# Antibody Fv mutants against a bacterial HTH arsR-type domain-containing protein

The target is a bacterial HTH arsR-type domain-containing protein.

Target sequence: MRLKHFNVSFGEQVFKALGDESRIRILNLLQKNKEMCISDIEQVLDFTQTKTSRHLIYLKNSGLVSFRRVDNWVYYFLRDETADLLNQVFNYLEKDDVLIKDQNTYLVLYSNRELAVNKLHNRKWVAAP

Starting Fv, numbered sequentially along each chain: VH: QVQLQESGPGLVKPSETLSLTCTVSGFSVKDYWLHWVRQAPGKGLEWLGVIFSKEIIYYNTPFTSRLTISVDTSKNQFSLKLSSVTAADTAVYYCAREEIHYFQHWGQGTLVTVSS VL: EIVLTQSPDFQSVTPKEKVTITCRASQSVGRNLHWYQQKPDQSPKLLIKHASTLQSGIPSRFSGSGSGTDFTLTINSLEAEDAATYYCQQDFFKSSTFGQGTKLEIK

The two are predicted to dock like this:
């Protein structure tokens, strides 16, 4: 069992992490799409690599996301310990136009899986720390 | 042209391991989320699990202790093993490819009967 | 786990009538809900993806609607070939689930 003890200190870290629009947009995509590599997140949100990496590190250190390495790719995903909380957050935000557009952008970009893979193969990824 | 085909023994004895392979063509197994779904006779569809590449695997909770899904990229196949089977595991087993959260491409299914 | 509950479980219907099948999710899935048709001894066939997008090659008498927790599959002017079992499916939060199914028969 890999549950963090959910106390005031951990809750503070979680709520601070949720206090940023860019991080909410990242968490929304991860909640809806299982796992995403960092380049998928960059392309869907139109973020720089530096901005995306900084926020993902913040989310990892706050206990909201984790990652795994598969070949040359790093995939980020939501940790189970806060899944119920995040479900409630995104239920309250379900009609937000920005989050709806982000998910629609994901669907359009990856409607042809081979085209998406080819785009990503032209870019090198730095392994997460 | 995208195709998936299940193969394996149609009869398995109770307490043994059910083992199936899905052979795919028209795409590489490492590039897609690949699912196993089963259907007991006269019953509904039951999702078993999913694999992406070799290492990202999620199982339906009741099967976590008995189910193994794996990929062989050199043969362009992915496989299912279900241990300690009982008559309740008698079903048609499907492999399927996820496009974006939906399953457009399915194998034809293979019936596995668990009987002594 | 997200539970999908379909209604009705079974319906006997007259050709050319409008048929409505519902699917309710135990928590919001947004538009991540998809509909399949399955005839005896066949693999499931995708009808509707992302709540309301008709899959290529599917007749226009099929339509889908809804978002969040409440979804509907509609068959306008039922044809005899539409006798089948229908399933909703979601793929959210590291797992996928199917509804229990709705069997349509022709009167």
């Amino acid at each position: 069992m890999r549950l963090k003890h959910f106390n005031v200190s951990f809750g503070e870290q979680v709520f601070k992490a949720l206090g940023d629009e860019s991080r909410i947009r990242i968490l929304n995509l991860l909640q809806k799409n299982k796992e995403m590599c960092i380049s998928d997140i960059e392309q869907v949100l139109d973020f720089t690599q530096t901005k995306t990496s900084r926020h993902l590190i913040y989310l990892k250190n706050s206990g909201l996301v984790s990652f795994r390495r598969v070949d040359n790719w790093v995939y980020y995903f939501l940790r189970d310990e806060t899944a119920d909380l995040l479900n409630q957050v995104f239920n309250y935000l379900e009609k937000d136009d920005v989050l709806i557009k982000d998910q629609n952008t994901y669907l359009v970009l990856y409607s042809n899986r081979e085209l998406a893979v080819n785009k990503l193969h032209n870019r090198k990824w730095v392994a997460a720390p | 042209q995208v195709q998936l085909q299940e193969s394996g023994p149609g009869l398995v004895k109770p307490s043994e391991t059910l083992s199936l392979t899905c052979t795919v063509s028209g795409f590489s197994v490492k590039d897609y989320w690949l699912h196993w779904v089963r259907q007991a006779p006269g019953k509904g569809l039951e999702w078993l699990g999913v694999i992406f590449s070799k290492e990202i695997i999620y199982y339906n909770t009741p099967f976590t202790s008995r189910l193994t899904i794996s990929v062989d990229t050199s043969k362009n196949q992915f496989s299912l093993k279900l241990s300690s089977v009982t008559a309740a595991d008698t079903a048609v087993y499907y492999c399927a490819r996820e496009e974006i959260h939906y399953f457009q491409h399915w194998g034809q299914g293979t019936l596995v009967t668990v009987s002594s | 786990e997200i539970v999908l509950t379909q209604s009705p479980d079974f319906q006997s219907v007259t050709p050319k009538e409008k048929v409505t099948i519902t699917c309710r999710a135990s928590q919001s899935v947004g538009r991540n809900l998809h509909w399949y048709q399955q005839k005896p001894d066949q693999s499931p066939k995708l009808l509707i993806k992302h709540a309301s997008t008709l899959q290529s090659g599917i007749p226009s008498r099929f339509s889908g609607s809804g978002s969040g927790t409440d979804f509907t599959l509609t068959i306008n002017s039922l044809e005899a070939e539409d006798a089948a079992t229908y399933y909703c499916q979601q793929d959210f939060f590291k797992s996928s689930t199917f509804g229990q199914g709705t069997k349509l028969e022709i009167k």

All structures and effects on binding described here are computed predictions, and none has been tested by experiment.

## 1. Heavy-chain p.Tyr58Asn + light-chain p.Asp91Tyr

In the starting design, heavy-chain Tyr58 lies against target Glu35 and hydrogen-bonds to it, while light-chain Asp91 forms a salt bridge with target Lys34. Changing both is predicted to impair binding, so the start remains the current lead. The mutant has no reliable pose. Asparagine may be too short to reach the glutamate, and tyrosine lacks the charge that complements the lysine, but their effects cannot be separated.

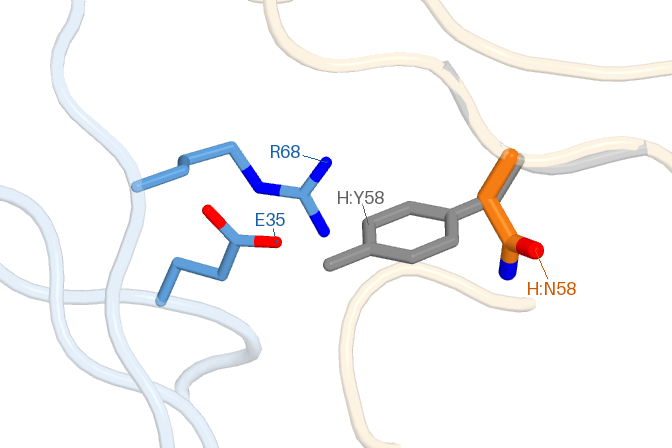
Heavy-chain p.Tyr58Asn laid onto the earlier pose, with the old side chain gray, the new one orange, and target Glu35 and Arg68 blue. In every panel, a dashed line is a polar contact in that particular model; some don't hold up in repeat predictions, and the text doesn't count them.

## 2. Heavy-chain p.Tyr32Leu + light-chain p.Phe92Ala

Heavy-chain Tyr32 in CDR-H1 rests against target Arg113, and light-chain Phe92 in CDR-L3 covers target Gln31 and Lys32. Removing both rings is predicted to impair binding relative to the start, and no dependable complex emerges. Flat aromatic faces suit the long side chains of arginine, glutamine and lysine, so lost packing at either site is a plausible cause.

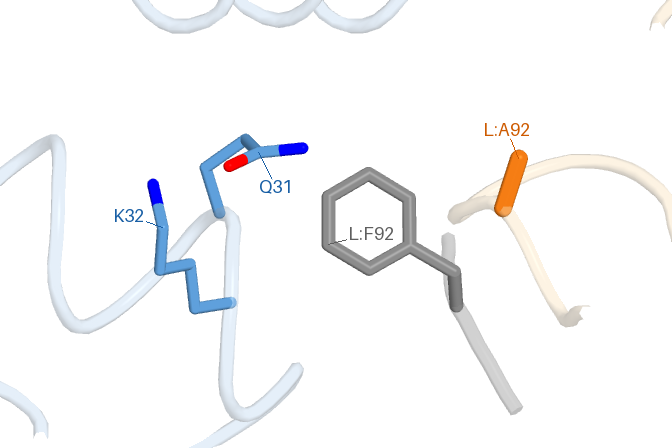
Light-chain p.Phe92Ala beside target Gln31 and Lys32.

## 3. Heavy-chain p.His101Leu

In CDR-H3, heavy-chain His101 hydrogen-bonds to the backbone of target Lys32 and to target Asn33, against which it also sits. This mutation alone is predicted to impair binding, and the start is kept. The new contacts are uncertain, but leucine has no side-chain donor or acceptor. The site probably depends on the polar ring of histidine, for which hydrophobic bulk is a poor substitute.

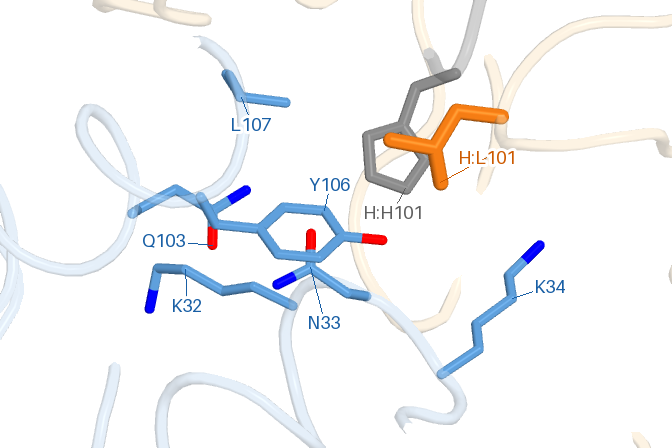
Heavy-chain p.His101Leu among target Lys32, Asn33, Tyr106 and Leu107.

## 4. Heavy-chain p.Ile100Thr

The neighboring heavy-chain Ile100 meets a target helix at Leu107, Tyr110 and Ser111. Threonine here is predicted to improve binding greatly, and this mutant becomes the current lead.

Of those contacts, Thr100 keeps only target Tyr110, while elsewhere heavy-chain Asp31 gains a hydrogen bond to target His121. Threonine is branched like isoleucine but smaller and more polar, which may let the loop settle more comfortably against the helix. The local contacts alone do not explain so large a gain.

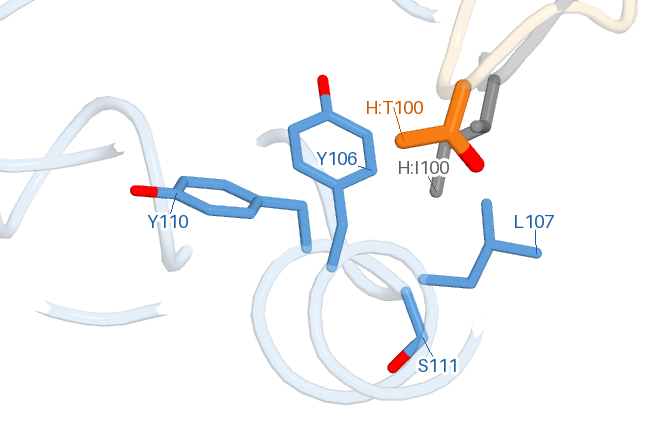
Heavy-chain p.Ile100Thr with target Tyr106, Leu107, Tyr110 and Ser111.

## 5. Heavy-chain p.Lys54Asn + light-chain p.Lys94Pro

Heavy-chain Lys54 forms a salt bridge with target Asp71. Light-chain Lys94 makes another with target Asp80 and hydrogen-bonds to the backbone of target Leu78. Against the current lead, this pair is predicted to impair binding severely. The Fv cannot be placed with confidence. Both mutations remove a positive partner for a target aspartate, and proline may also distort CDR-L3.

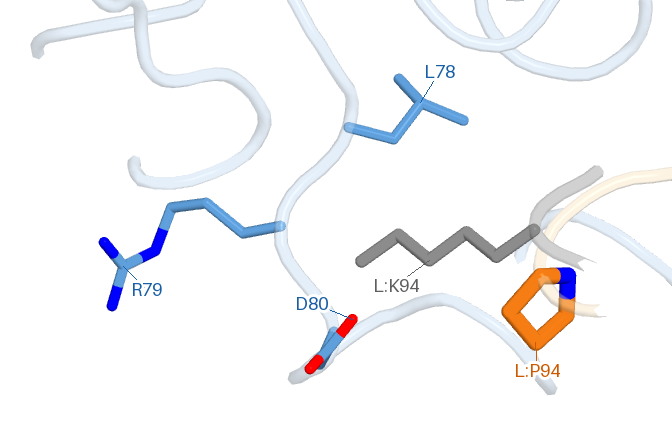
Light-chain p.Lys94Pro laid onto the earlier pose, near target Leu78, Arg79 and Asp80.

## 6. Heavy-chain p.Phe52Trp + light-chain p.Ser28Asp

Heavy-chain Phe52 in CDR-H2 touches Tyr75 on a target strand, and light-chain Ser28 in CDR-L1 hydrogen-bonds to target Glu94. The combination is predicted to impair binding strongly, leaving no trustworthy pose. Tryptophan may crowd the tyrosine, or the new aspartate may be repelled by the glutamate.

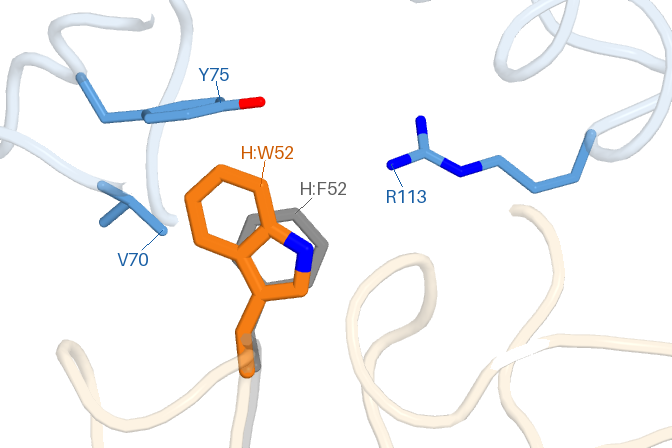
Heavy-chain p.Phe52Trp overlaid on the earlier pose, with target Val70, Tyr75 and Arg113.

## 7. Light-chain p.Phe92Glu

Light-chain Phe92, lying across target Gln31 and Lys32, now changes by itself. Glutamate is predicted to impair binding sharply. One might expect it to pair with the lysine, but no credible complex supports that idea. The likelier reading is that this patch needs a broad, uncharged surface, and that a carboxylate is costly to bury there.

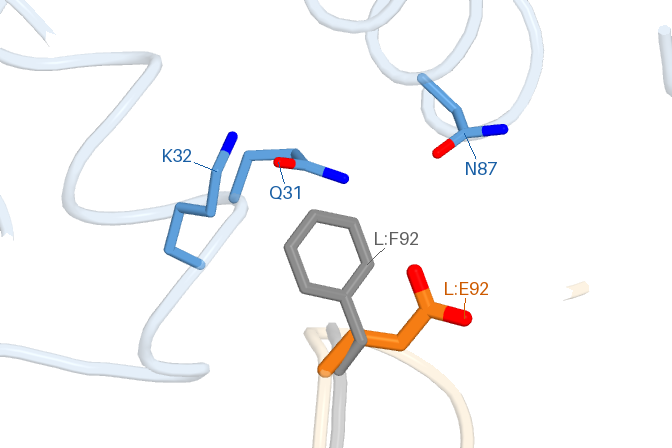
Light-chain p.Phe92Glu near target Gln31, Lys32 and Asn87.

## 8. Heavy-chain p.Glu98Asp + light-chain p.Lys94Phe

Heavy-chain Glu98 in CDR-H3 forms a salt bridge with target Lys34, while light-chain Lys94 engages target Asp80 and the Leu78 backbone. Together the mutations are predicted to impair binding greatly, and the arrangement of the complex is unresolved. Aspartate keeps the charge but shortens the reach, whereas phenylalanine can make neither of the lysine side chain's polar interactions. Either could contribute.

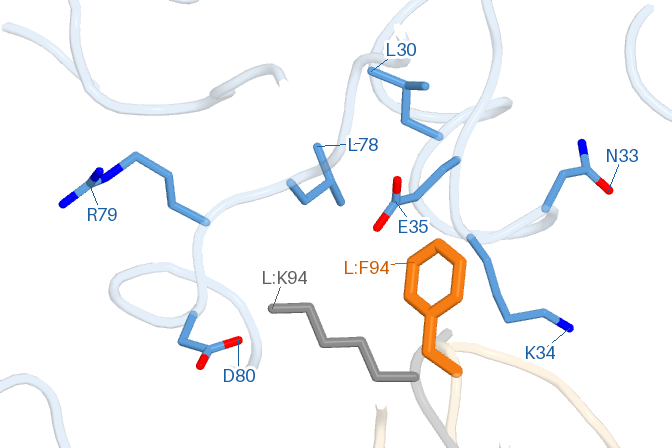
Light-chain p.Lys94Phe laid onto the earlier pose, with target residues including Glu35, Leu78 and Asp80.

## 9. Heavy-chain p.Ile56Lys + p.Glu98Asp

Heavy-chain Ile56 in CDR-H2 nestles among target Glu35, Arg68 and Val70, and heavy-chain Glu98 pairs with target Lys34. These changes are predicted to impair binding, so mutant 4 stays the current lead.

The Fv adopts a different pose, in which its Lys56 contacts target Phe77 and Asp80 and forms a salt bridge with the latter. Heavy-chain Asp98 still reaches target Lys34. The new charge pair apparently does not compensate for leaving the original arrangement.

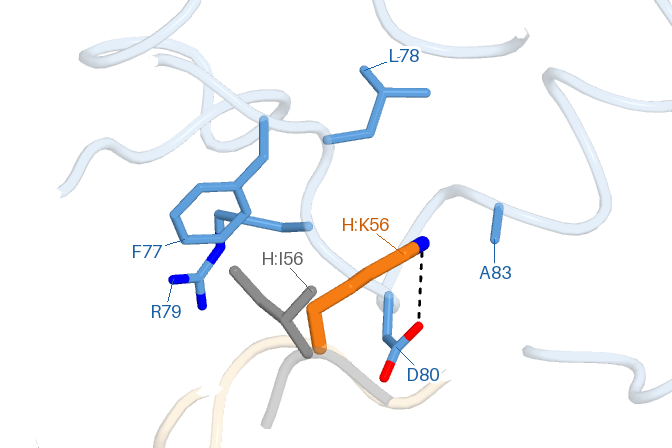
Heavy-chain p.Ile56Lys with the old binder laid onto the new pose, near target Phe77, Leu78 and Asp80.

## 10. Heavy-chain p.Glu98Asp + light-chain p.Arg31Leu

Heavy-chain Glu98, the partner of target Lys34, changes this time alongside light-chain Arg31, which only grazes target Asn104 and Leu107. The pair is predicted to impair binding severely and yields no convincing pose. Every mutant with heavy-chain Asp98 has fared poorly, which casts suspicion on the shorter acid. It never appears alone, however, and the arginine's charge could matter despite its slight contact.

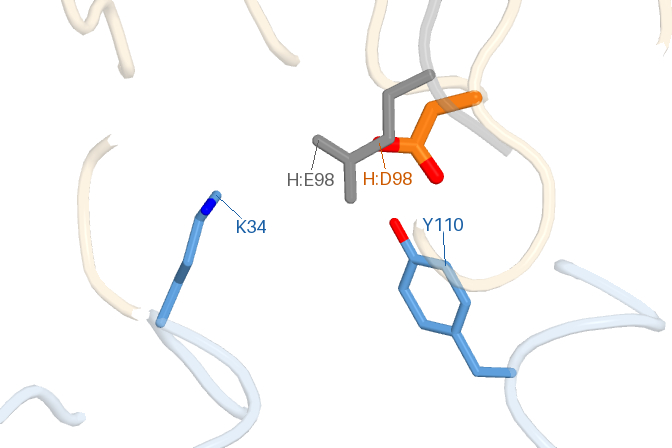
Heavy-chain p.Glu98Asp with target Lys34 and Tyr110.

## 11. Heavy-chain p.Asp31Ser + p.Thr100Ile

In the current lead, heavy-chain Asp31 touches target Val117 and hydrogen-bonds to target His121, while heavy-chain Thr100 leans on target Tyr110. Introducing serine and restoring isoleucine is predicted to impair binding strongly. No contacts can be assigned reliably. The result agrees with the preference for threonine seen in mutant 4, although serine may add a cost of its own.

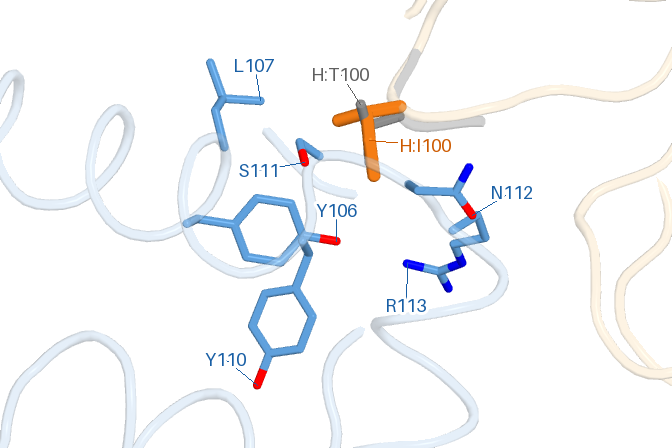
Heavy-chain p.Thr100Ile beside target Leu107, Tyr110 and Ser111.

## 12. Heavy-chain p.Phe52His + p.Ile56Tyr

Both positions lie in CDR-H2, where heavy-chain Phe52 meets target Tyr75 and heavy-chain Ile56 meets target Glu35, Arg68 and Val70. This double mutation is predicted to impair binding greatly, with no well-defined complex. Histidine offers a smaller, more polar ring, and tyrosine may be too bulky for the isoleucine's place. Either could spoil the fit against the target strands.

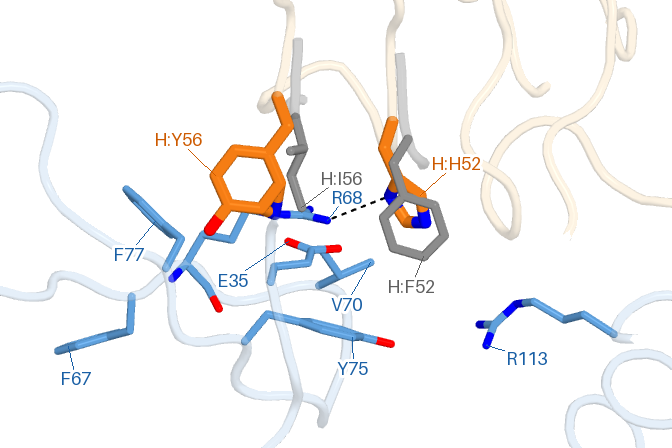
Heavy-chain p.Phe52His + p.Ile56Tyr with target Glu35, Arg68, Val70 and Tyr75.

## 13. Heavy-chain p.Ser53Ala + light-chain p.Phe92Tyr

Heavy-chain Ser53 in CDR-H2 abuts target Val70, and light-chain Phe92 covers target Gln31 and Lys32. The two mutations are predicted to improve binding, and both are carried into the current lead.

Each new residue keeps its predecessor's partners. Meanwhile, heavy-chain Asp31 trades its contacts with target Val117 and His121 for a backbone hydrogen bond to target Arg113. Alanine may suit the nonpolar valine better, and tyrosine preserves the aromatic face, but neither can be credited individually.

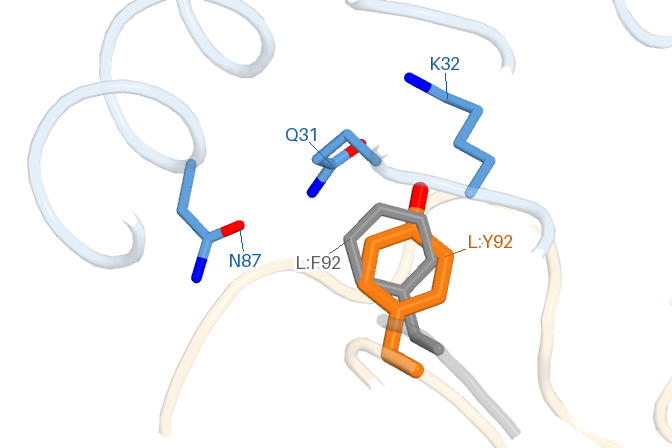
Light-chain p.Phe92Tyr beside target Gln31, Lys32 and Asn87.

## 14. Heavy-chain p.Ile56Glu + p.Thr100Leu

Heavy-chain Ile56 now contacts target Glu35, Arg68, Val70 and Tyr75, and heavy-chain Thr100 touches target Leu107 and Tyr110. Compared with mutant 13, replacing both is predicted to impair binding severely. The pose is too uncertain to interpret. Glutamate would bring charge into a partly nonpolar patch beside another acid, and leucine would return hydrophobic bulk to a site where threonine outperforms isoleucine.

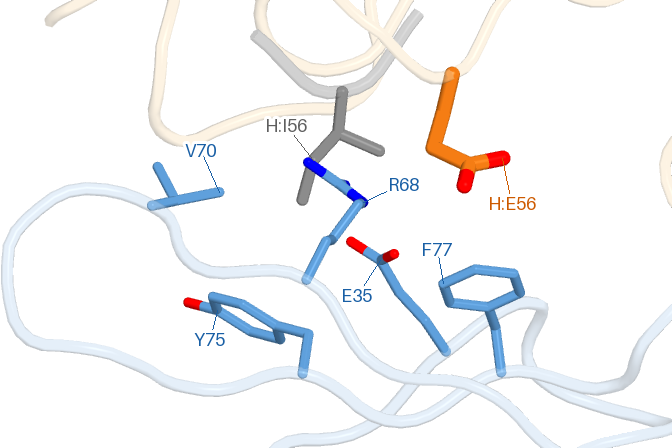
Heavy-chain p.Ile56Glu among target Glu35, Arg68, Val70 and Tyr75.

## 15. Heavy-chain p.Asp31Leu + light-chain p.Tyr92Phe

Heavy-chain Asp31 in CDR-H1 makes a backbone hydrogen bond to target Arg113, and light-chain Tyr92 rests on target Gln31 and Lys32. This pair is predicted to improve binding greatly, making the mutant the current lead.

Heavy-chain Leu31 lies against target Glu114 and Val117, and heavy-chain Tyr32 also gains contact with that glutamate. The restored light-chain Phe92 touches target Gln31. Leucine plausibly helps by covering the valine and removing a negative charge near the glutamate, though its effect is not isolated from the light-chain reversion.

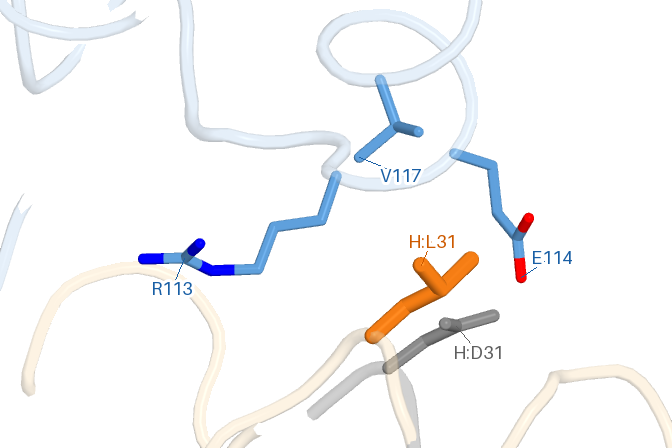
Heavy-chain p.Asp31Leu with target Arg113, Glu114 and Val117.

## 16. Heavy-chain p.His101Phe + light-chain p.Phe92Ser

Heavy-chain His101 retains its hydrogen bonds to target Asn33 and the Lys32 backbone, and light-chain Phe92 sits against target Gln31. Relative to mutant 15, these mutations are predicted to impair binding sharply, and no reliable pose results. Phenylalanine keeps a ring but cannot make histidine's hydrogen bonds, while serine gives up the aromatic surface. Both explanations agree with mutants 3 and 7.

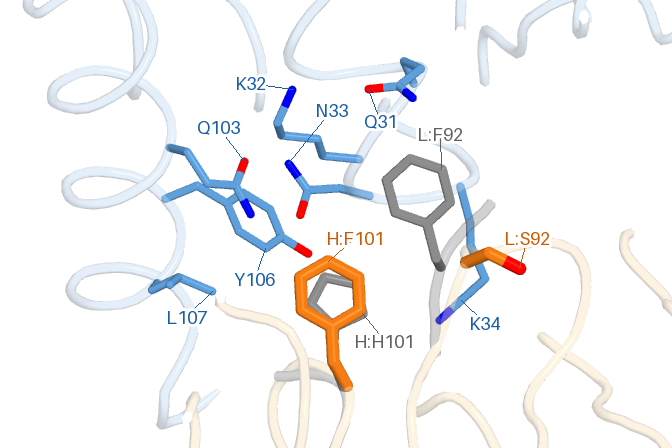
Heavy-chain p.His101Phe + light-chain p.Phe92Ser laid onto the earlier pose, near target Gln31, Lys32 and Asn33.

## 17. Heavy-chain p.Ala53Val + p.Ile56Glu

Heavy-chain Ala53 now touches target Tyr75, which heavy-chain Ile56 also contacts along with target Glu35, Arg68 and Val70. The combination is predicted to impair binding strongly, and the current lead stands. Without a dependable pose the cause is uncertain. Valine may crowd the tyrosine, and glutamate may be as poorly suited here as it seems in mutant 14.

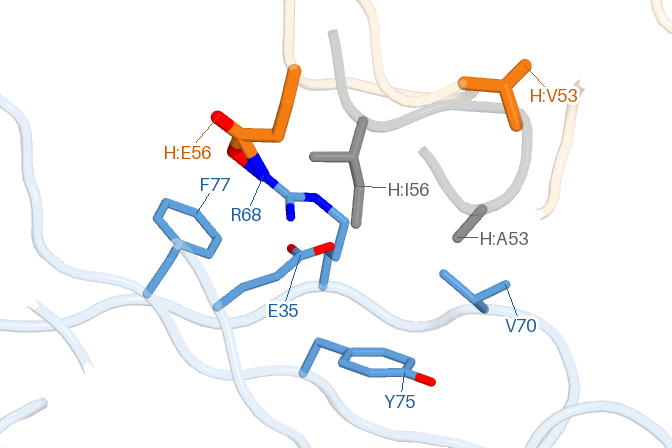
Heavy-chain p.Ala53Val + p.Ile56Glu with target Glu35, Arg68, Val70 and Tyr75.

## The final design and what the target favors

Mutant 15 ranks best overall, with a confidently modeled interface and far better predicted binding than the start. It carries heavy-chain p.Asp31Leu + p.Ser53Ala + p.Ile100Thr, and its light chain matches the starting one.

Final Fv: VH: QVQLQESGPGLVKPSETLSLTCTVSGFSVKLYWLHWVRQAPGKGLEWLGVIFAKEIIYYNTPFTSRLTISVDTSKNQFSLKLSSVTAADTAVYYCAREETHYFQHWGQGTLVTVSS VL: EIVLTQSPDFQSVTPKEKVTITCRASQSVGRNLHWYQQKPDQSPKLLIKHASTLQSGIPSRFSGSGSGTDFTLTINSLEAEDAATYYCQQDFFKSSTFGQGTKLEIK

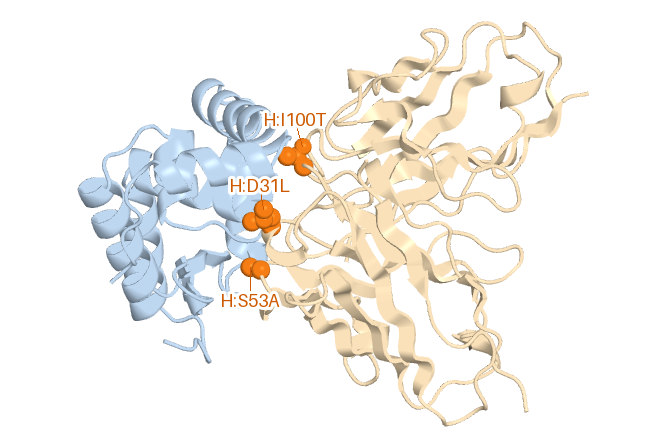
The whole final complex, with the target pale blue, the binder pale orange, and side chains that differ from the start as orange spheres.

The predictions favor a binder that surrounds target Gln31 to Glu35 with complementary groups. Heavy-chain Glu98 and light-chain Asp91 supply acids for target Lys34, heavy-chain Trp33 and Tyr58 add aromatic contact, and heavy-chain His101 provides hydrogen bonds. Light-chain position 92 does best with an aromatic ring. Further out, heavy-chain Lys54 and light-chain Lys94 pair with target Asp71 and Asp80.

Against the target strands, the models favor nonpolar heavy-chain Phe52, Ala53 and Ile56. Along target Leu107 to Val117, they favor a small, polar threonine at heavy-chain position 100 and a hydrophobic leucine at heavy-chain position 31.

The clearest things to avoid, each supported by a single mutation, are isoleucine at heavy-chain 100, leucine at heavy-chain 101 and glutamate at light-chain 92. More tentatively, the paired mutations argue against removing or shortening the salt-bridging side chains, and against adding bulk or charge to the nonpolar face of CDR-H2.